Side-chain changes in a minibinder for a Rhodococcus RES family NAD+ phosphorylase

Target sequence: MRDRFPSRRCPAGTEAFRCHGAEHGPWWFANAEYGRFDLADTHGTCYTAESEQITLLETWGGMRVIPGTELAARAVSRMPITTDRVLADLTSNTAAQFGVTAEIFTTGNYQLTQMWASALRAAGFDGIR

Starting binder, 76 residues: MSLPLYFFWEDPDGDWDDDPDSPPSSVLRAVKEAAAADGPADVEIVITLDRERNTPRVIVRLPDGTAYPLPEAADD

Computed backbone of the complex, before any changes:
């Protein structure tokens, strides 16, 4: 599966961005099975974006007005990765040949999305794009 | 619309850089600094299209009408 599934290489030094609680470091790996691509084991998933602008959209895109107290509680970090990573590319049209459609990013069926996350990690990917 | 996101799985042997790049990116930091001048204030999010890149652009507007990010200076 790994050799045939579409992939995206993120070389060391690739910058990821995360909007997070200001009292914590930026690398938080969620593993409580609340997140779309959380894993069923003890390993966590860190949810990041390619740019600060996208982190703002992801964090507050559902709000027209952000309270000042919410602004004070958050920070955005620029987070270069330290090692090469190979991500499974779920945005590729080729992923549809494996039964992964664009709905993977919008569906409320997190059992399905987490099943895919676990399968792709078992296949040897370092994450998802 | 497919957003450019990365979902990284925890590497059991990984050495993650836990030093946040300081300062925080110019948009949120500038908004916090401007808002703190008169105490906490609600801000408005405006989403527009960057026509040259065909990508969304997020602008944060303060109550006085000032918008962030500020236009970047031209190289002149």
């Amino acid at each position: 599966m790994r050799d045939r599934f579409p992939s995206r290489r993120c070389p060391a030094g690739t910058e990821a961005f995360r909007c997070h609680g200001a009292e914590h470091g930026p690398w938080w790996f969620a593993n409580a099975e609340y997140g779309r691509f959380d894993l069923a084991d003890t390993h966590g998933t860190c949810y990041t974006a390619e740019s600060e602008q996208i982190t703002l959209l992801e964090t507050w895109g559902g709000m027209r007005v952000i309270p000042g107290t919410e602004l004070a509680a958050r920070a955005v970090s620029r987070m270069p990765i330290t090692t090469d990573r190979v991500l499974a590319d779920l945005t590729s049209n080729t992923a549809a040949q494996f039964g992964v459609t664009a709905e993977i990013f919008t569906t409320g069926n997190y059992q399905l999305t987490q099943m895919w996350a676990s399968a792709l990690r078992a296949a040897g990917f370092d994450g998802i794009r | 619309m497919s957003l450019p996101l990365y979902f990284f799985w925890e590497d059991p042997d990984g050495d993650w850089d836990d030093d946040p790049d300081s300062p925080p990116s110019s948009v949120l930091r500038a908004v916090k600094e401007a808002a703190a001048a008169d105490g906490p204030a609600d801000v408005e999010i405006v989403i527009t299209l960057d026509r040259e890149r065909n990508t969304p652009r997020v602008i944060v507007r303060l109550p006085d009408g000032t918008a962030y990010p500020l236009p970047e200076a031209a190289d002149d």

The site on the phosphorylase had two main parts. The binder's first strand ran between target segments around Cys46 and Ile128, while its helix and second strand met a largely hydrophobic surface including target Leu57, Trp60, Ile66 and Leu71. All structures and all gains, losses and ties described here were computed, not measured. Each round changed the binder and was compared with the baseline, the best design up to then.

Round 1 tried L3F, F7I and L28F, with no appreciable predicted difference, so the baseline stayed. Binder residue 3 left target Ile54, Leu57 and Glu58 for Thr91 and Phe105. The smaller Ile7 lost target Phe105 but kept Phe37, Tyr47 and Ile128, and Phe28 added target Leu56 and Leu71. These trades may have cancelled out.

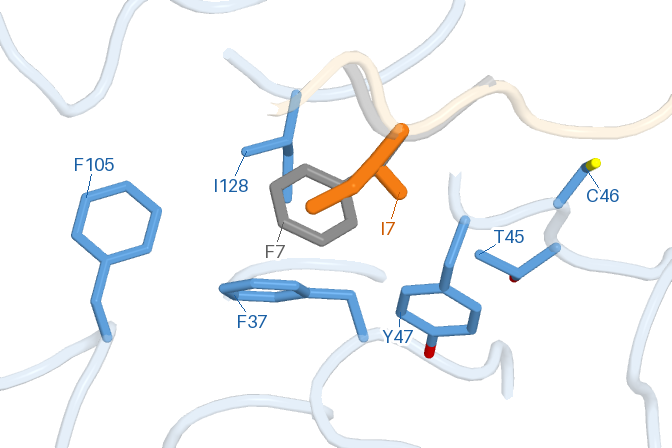
F7I near target Phe37, Tyr47, Phe105 and Ile128, with the old side chain gray, the new one orange and target residues blue. In every panel, a dashed line is a polar contact in that particular model; the description keeps to bonds found in a majority of the models.

In round 2, I47F alone gave a predicted gain and became the baseline. On the binder's second strand, isoleucine had reached only target Leu57, whereas phenylalanine also lay against Leu56, Trp60 and Gly61. The larger ring probably filled hydrophobic space that had been left open.

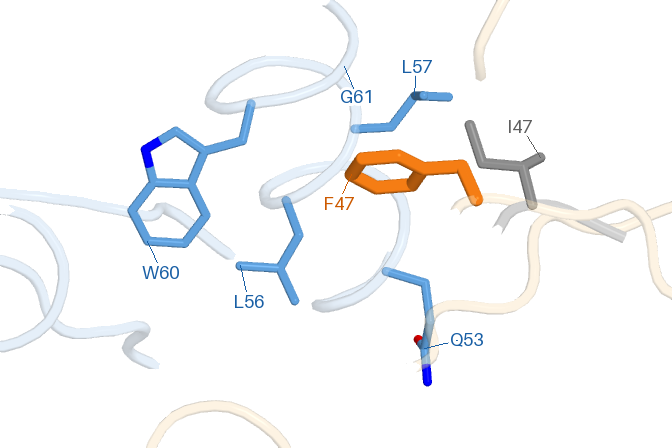
I47F beside target Leu56, Leu57, Trp60 and Gly61.

Round 3 paired D17E with L28P, a predicted loss that was discarded. Binder loop residue 17 gave up its backbone hydrogen bond to target Trp27. In the helix, Leu28 had hydrogen-bonded through its backbone to target Glu52 and nestled among Trp60, Leu71, Arg74, Ala75 and Val76; proline held none of these. It lacks an amide hydrogen to donate, which makes it a plausible culprit.

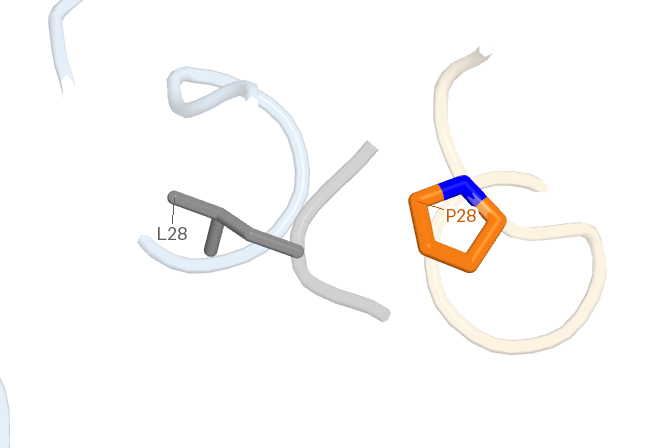
L28P, with the old binder overlaid on the new pose and no target residue near enough to draw.

F8Y and L28D, in round 4, produced a large predicted loss and were dropped. The binder could no longer be placed reliably, so its new contacts were unknown. Phe8 had sat against target Trp27, Ile81 and Leu87, and Leu28 against Trp60 and Val76. Both changes made these side chains more polar, and burying aspartate's charge was probably the more costly.

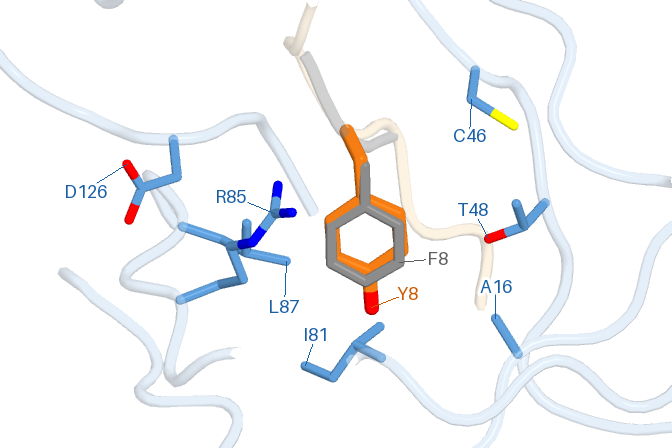
F8Y with target Cys46, Thr48, Ile81, Arg85 and Leu87.

Round 5 combined D18E, D21E and L28V; the prediction was level and nothing was kept. Binder Glu18 let go of target Gly25 and Trp27, while Glu21 preserved the backbone hydrogen bond and salt bridge with target Arg78. Val28 touched just target Leu56 and Val76 and lost the bond to Glu52, suggesting that a smaller hydrophobic residue was tolerable there.

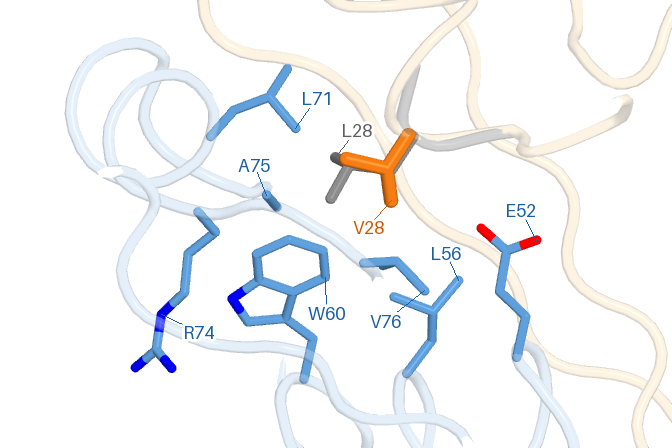
L28V near target Glu52, Leu56, Trp60 and Val76.

A predicted gain followed L5R, A35V and P40I in round 6, and all were carried forward. Binder Arg5 kept leucine's contacts with target Ala49 and Glu58 and added a salt bridge to Glu58. Val35 and Ile40 only grazed the target around Gly68, though binder Ala41 gained a backbone hydrogen bond with that glycine. The charge pair was an attractive explanation, but was not tested alone.

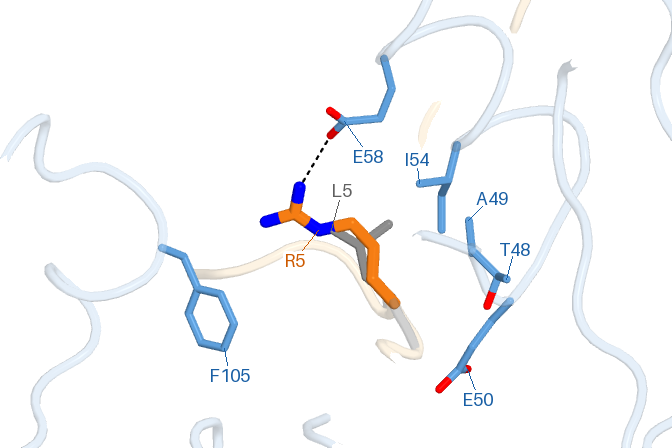
L5R near target Ala49, Glu50, Ile54 and Glu58.

Round 7 made the single change F7P, which brought a predicted loss and was rejected. Proline kept a backbone bond with target Ile128 but no longer reached Phe105. Nearby, binder Pro4 lost its backbone bond with target Glu50, and binder Tyr6 left target Cys10 and Thr14. Since isoleucine had also given up Phe105 in a level round, strain in the strand seemed the likelier cause.

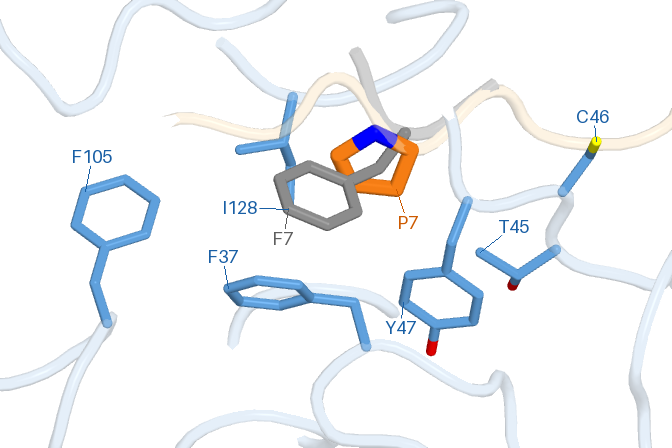
F7P among target Phe37, Tyr47, Phe105 and Ile128.

S2N, E10V and L28F made up round 8, a predicted loss that left the baseline in place. The pose shifted: binder residue 10 abandoned target Phe29 and its hydrogen bonds with Gly44, settling near Leu39, Arg121 and Asp126. Asn2 lost target Phe105, while Phe28 kept leucine's partners and added Leu71. Losing the Gly44 attachment may have mattered most.

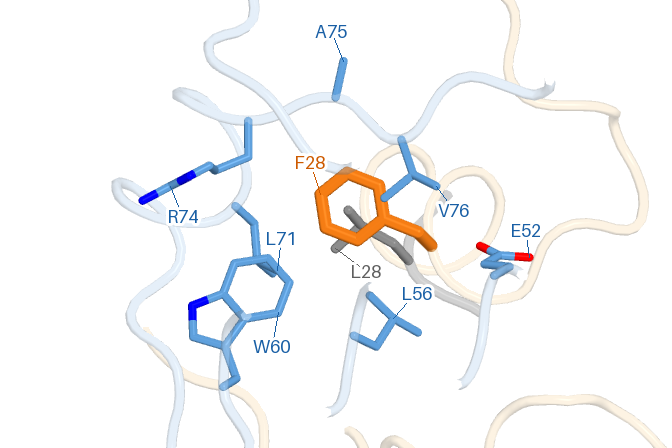
L28F beside target Leu56, Trp60, Leu71 and Val76.

Round 9 introduced W9F, W16Y and V27I, yielding a predicted gain and a new baseline. Binder Phe9 occupied tryptophan's pocket, lined by target Leu39, Ala117, Leu120 and Phe125, without the hydrogen bond to Thr45. Tyr16 stayed against target Trp27 and Phe29, and Ile27 kept the backbone bond to target Glu52. Binder Asp42 gained a hydrogen bond to target Gly68, but the contacts did not clearly account for the improvement.

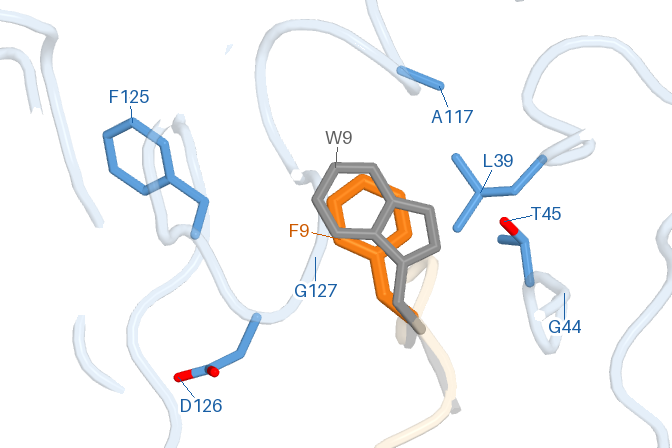
W9F among target Leu39, Thr45, Ala117 and Phe125.

With F7L and S25R, round 10 showed a predicted gain, and both were retained. Binder Leu7 held target Phe37, Tyr47 and Ile128 and added Thr45, perhaps because a flexible aliphatic chain fitted better than a ring. Loop residue 25 went from brushing target Glu52 to having no lasting partner, though an indirect contribution could not be excluded.

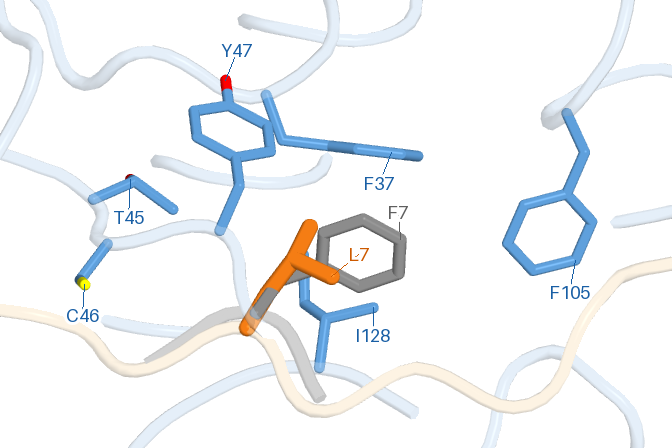
F7L among target Phe37, Thr45, Tyr47 and Ile128.

Round 11 tested V35S, I45V and V58A, and the predicted loss was large; none survived. Binder Ser35 remained marginal, but Val45 kept only target Ile66, losing Trp60 and Arg64, backbone bond included. Ala58 no longer reached target Gln53, and binder Phe47 came off target Trp60. Trimming these side chains probably loosened the hydrophobic cluster around that tryptophan.

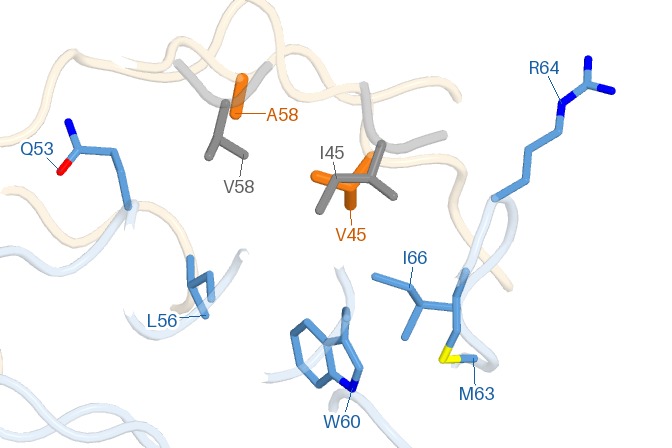
I45V and V58A near target Gln53, Trp60, Arg64 and Ile66.

R5F, E10D and S22P left the prediction essentially unchanged in round 12 and were set aside. Binder Phe5 exchanged the salt bridge to target Glu58 for contact with Ala49 and Ile54 and a backbone bond to Arg129, so the charge appeared replaceable. Asp10 preserved the bonds with target Gly44 and added one to His43. Residue 22 stayed peripheral.

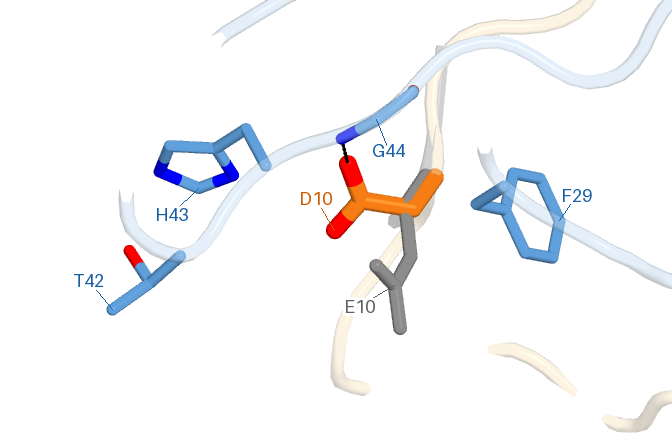
E10D beside target Phe29, His43 and Gly44.

In round 13, S2L was predicted to be neutral and was not adopted. Leucine rested against target Phe105, which serine had only skimmed. A hydrophobic contact so near the binder's presumably mobile end seemed to be worth little.

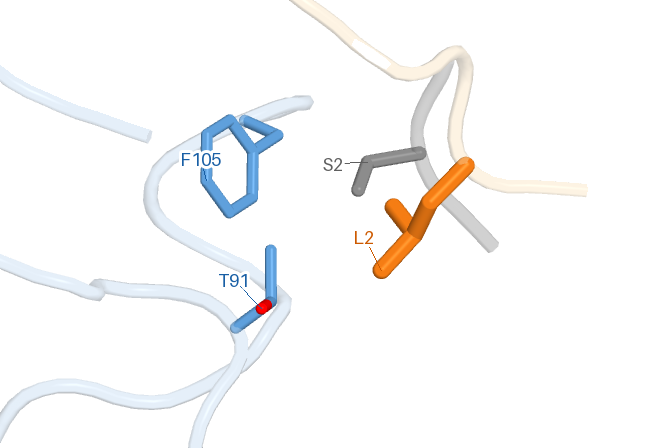
S2L near target Thr91 and Phe105.

Round 14, with L7M, S26E and E44D, ended in a large predicted loss and was discarded. Binder Met7 lost target Thr45, and Glu26 traded serine's hydrogen bond to target Glu52 for contact with Ala75. The shorter Asp44 no longer formed a salt bridge with target Arg64, and binder Asp21 detached from target Arg78. Like charges near Glu52 and the broken ion pairs could each have contributed.

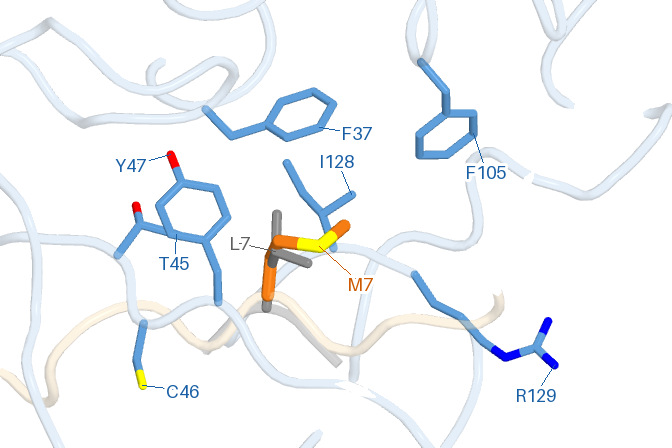
L7M among target Phe37, Thr45, Tyr47 and Ile128.

Round 15 brought R5N, F8Y and D21E, a predicted tie, so the baseline stood. Binder Asn5 left target Glu58 and made a backbone bond with Thr48. Glu21 lost the salt bridge to target Arg78 but kept the backbone bond. Tyr8 lost target Trp27 yet retained Cys46, Ile81 and Leu87. Its tolerance here pointed toward L28D as the trouble in round 4, although the backgrounds differed.

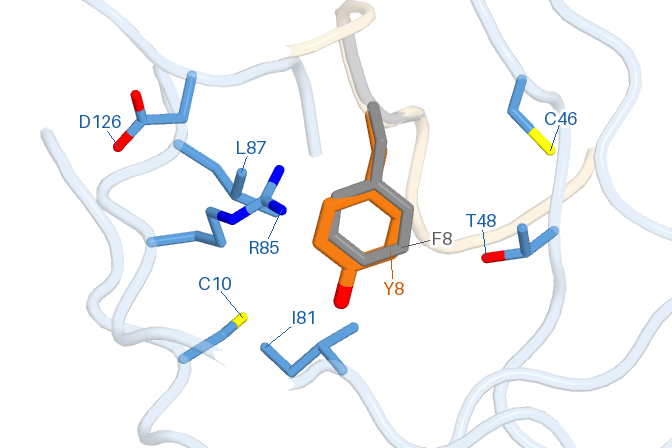
F8Y near target Cys46, Ile81, Arg85 and Leu87.

For D18G and P23E in round 16, the result was a predicted loss, and neither was kept. Binder Gly18 released target Gly25 and Trp27, as glutamate had without evident cost. Residue 23 left target Phe17, Val76 and Ser77 to form a salt bridge with Arg78, while binder Asp21 lost both its links to that arginine. The new ion pair apparently could not compensate for a rearranged, possibly floppier loop.

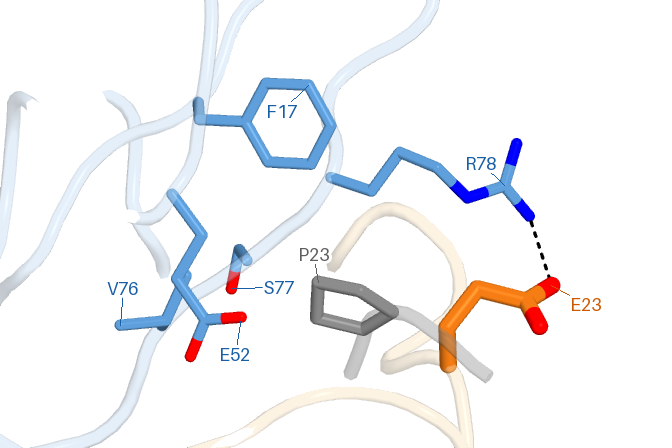
P23E near target Phe17, Val76, Ser77 and Arg78.

Round 17 tried S2K, D19E and P24E, which made little predicted difference and were not retained. Binder Lys2 found no consistent partner, Glu19 remained at the fringe of target Pro26, and Glu24 lost proline's contact with target Arg78. These positions seemed to carry little of the interface directly.

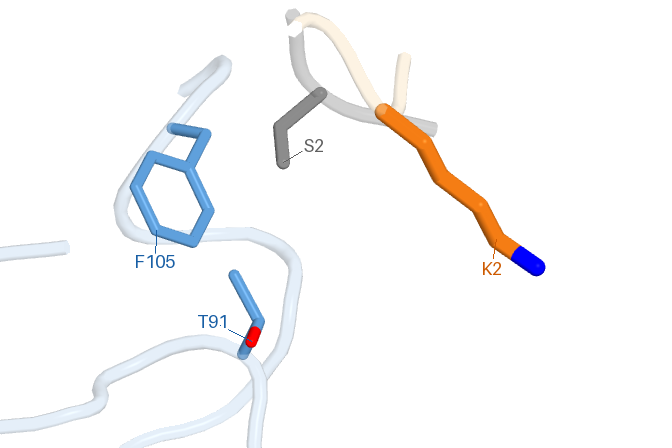
S2K near target Thr91 and Phe105.

P24R, alone in round 18, caused a predicted loss and was rejected. Like glutamate, arginine lost the contact with target Arg78. Here, however, binder Asp21 also lost its backbone bond with Arg78, and binder Pro23 left target Val76 and Ser77. A positive charge near Arg78 may have displaced the loop, despite a new salt bridge from binder Asp19 to that residue.

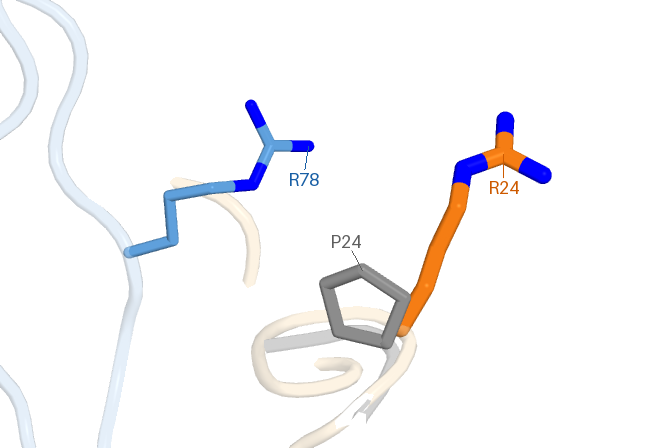
P24R near target Arg78.

Round 19 combined F9Y, S22K and I45L for a large predicted loss, leaving the baseline unchanged. Binder Tyr9 hydrogen-bonded to the backbone of target Ala117 but lost Leu120. Leu45 kept target Trp60, Ile66 and the backbone bond with Arg64, but no longer lay against that arginine. Lys22 stayed peripheral. A hydroxyl crowding the pocket or altered branching on the strand might have been responsible; the modest contact differences did not settle it.

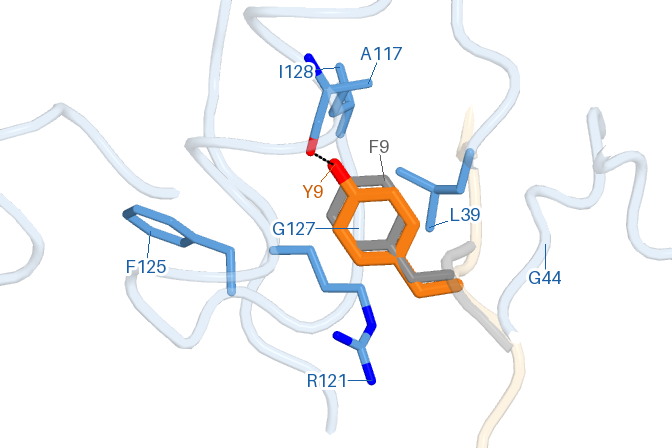
F9Y among target Leu39, Ala117, Arg121 and Phe125.

The best design was the baseline from round 10, carrying L5R, F7L, W9F, W16Y, S25R, V27I, A35V, P40I and I47F. It showed a large predicted gain over the start, with a confidently modelled interface.

Final binder: MSLPRYLFFEDPDGDYDDDPDSPPRSILRAVKEAVAADGIADVEIVFTLDRERNTPRVIVRLPDGTAYPLPEAADD

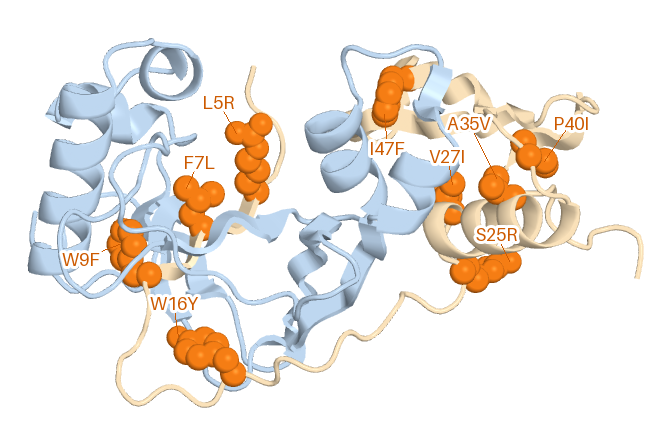
The whole final complex, with the target pale blue, the binder pale orange and side chains that differ from the start as orange spheres.

For this target, the predictions favored a first binder strand hydrogen-bonded to the backbones of target Cys46, Thr48, Asp126 and Ile128. It carried leucine at binder position 7, an aromatic ring at 8, phenylalanine at 9 and an acidic residue at 10 holding target Gly44. Arginine at 5 paired with target Glu58 but appeared replaceable. Around target Trp60, they favored hydrophobic side chains at binder positions 28, 45 and 47, with Phe47 the only gain traced to a single change. Polar support came from binder Asp21, Ser26 and Glu44, facing target Arg78, Glu52 and Arg64, while binder Pro23 rested on target Phe17 and Val76.

The clearest binder changes to avoid were proline at 7 and arginine at 24, each a predicted loss alone. Combined changes also argued, less directly, against proline or aspartate at 28, replacing Ile45 or Pro23, valine at 10, tyrosine at 9, glutamate at 26 and shortening the side chains at 44 or 58.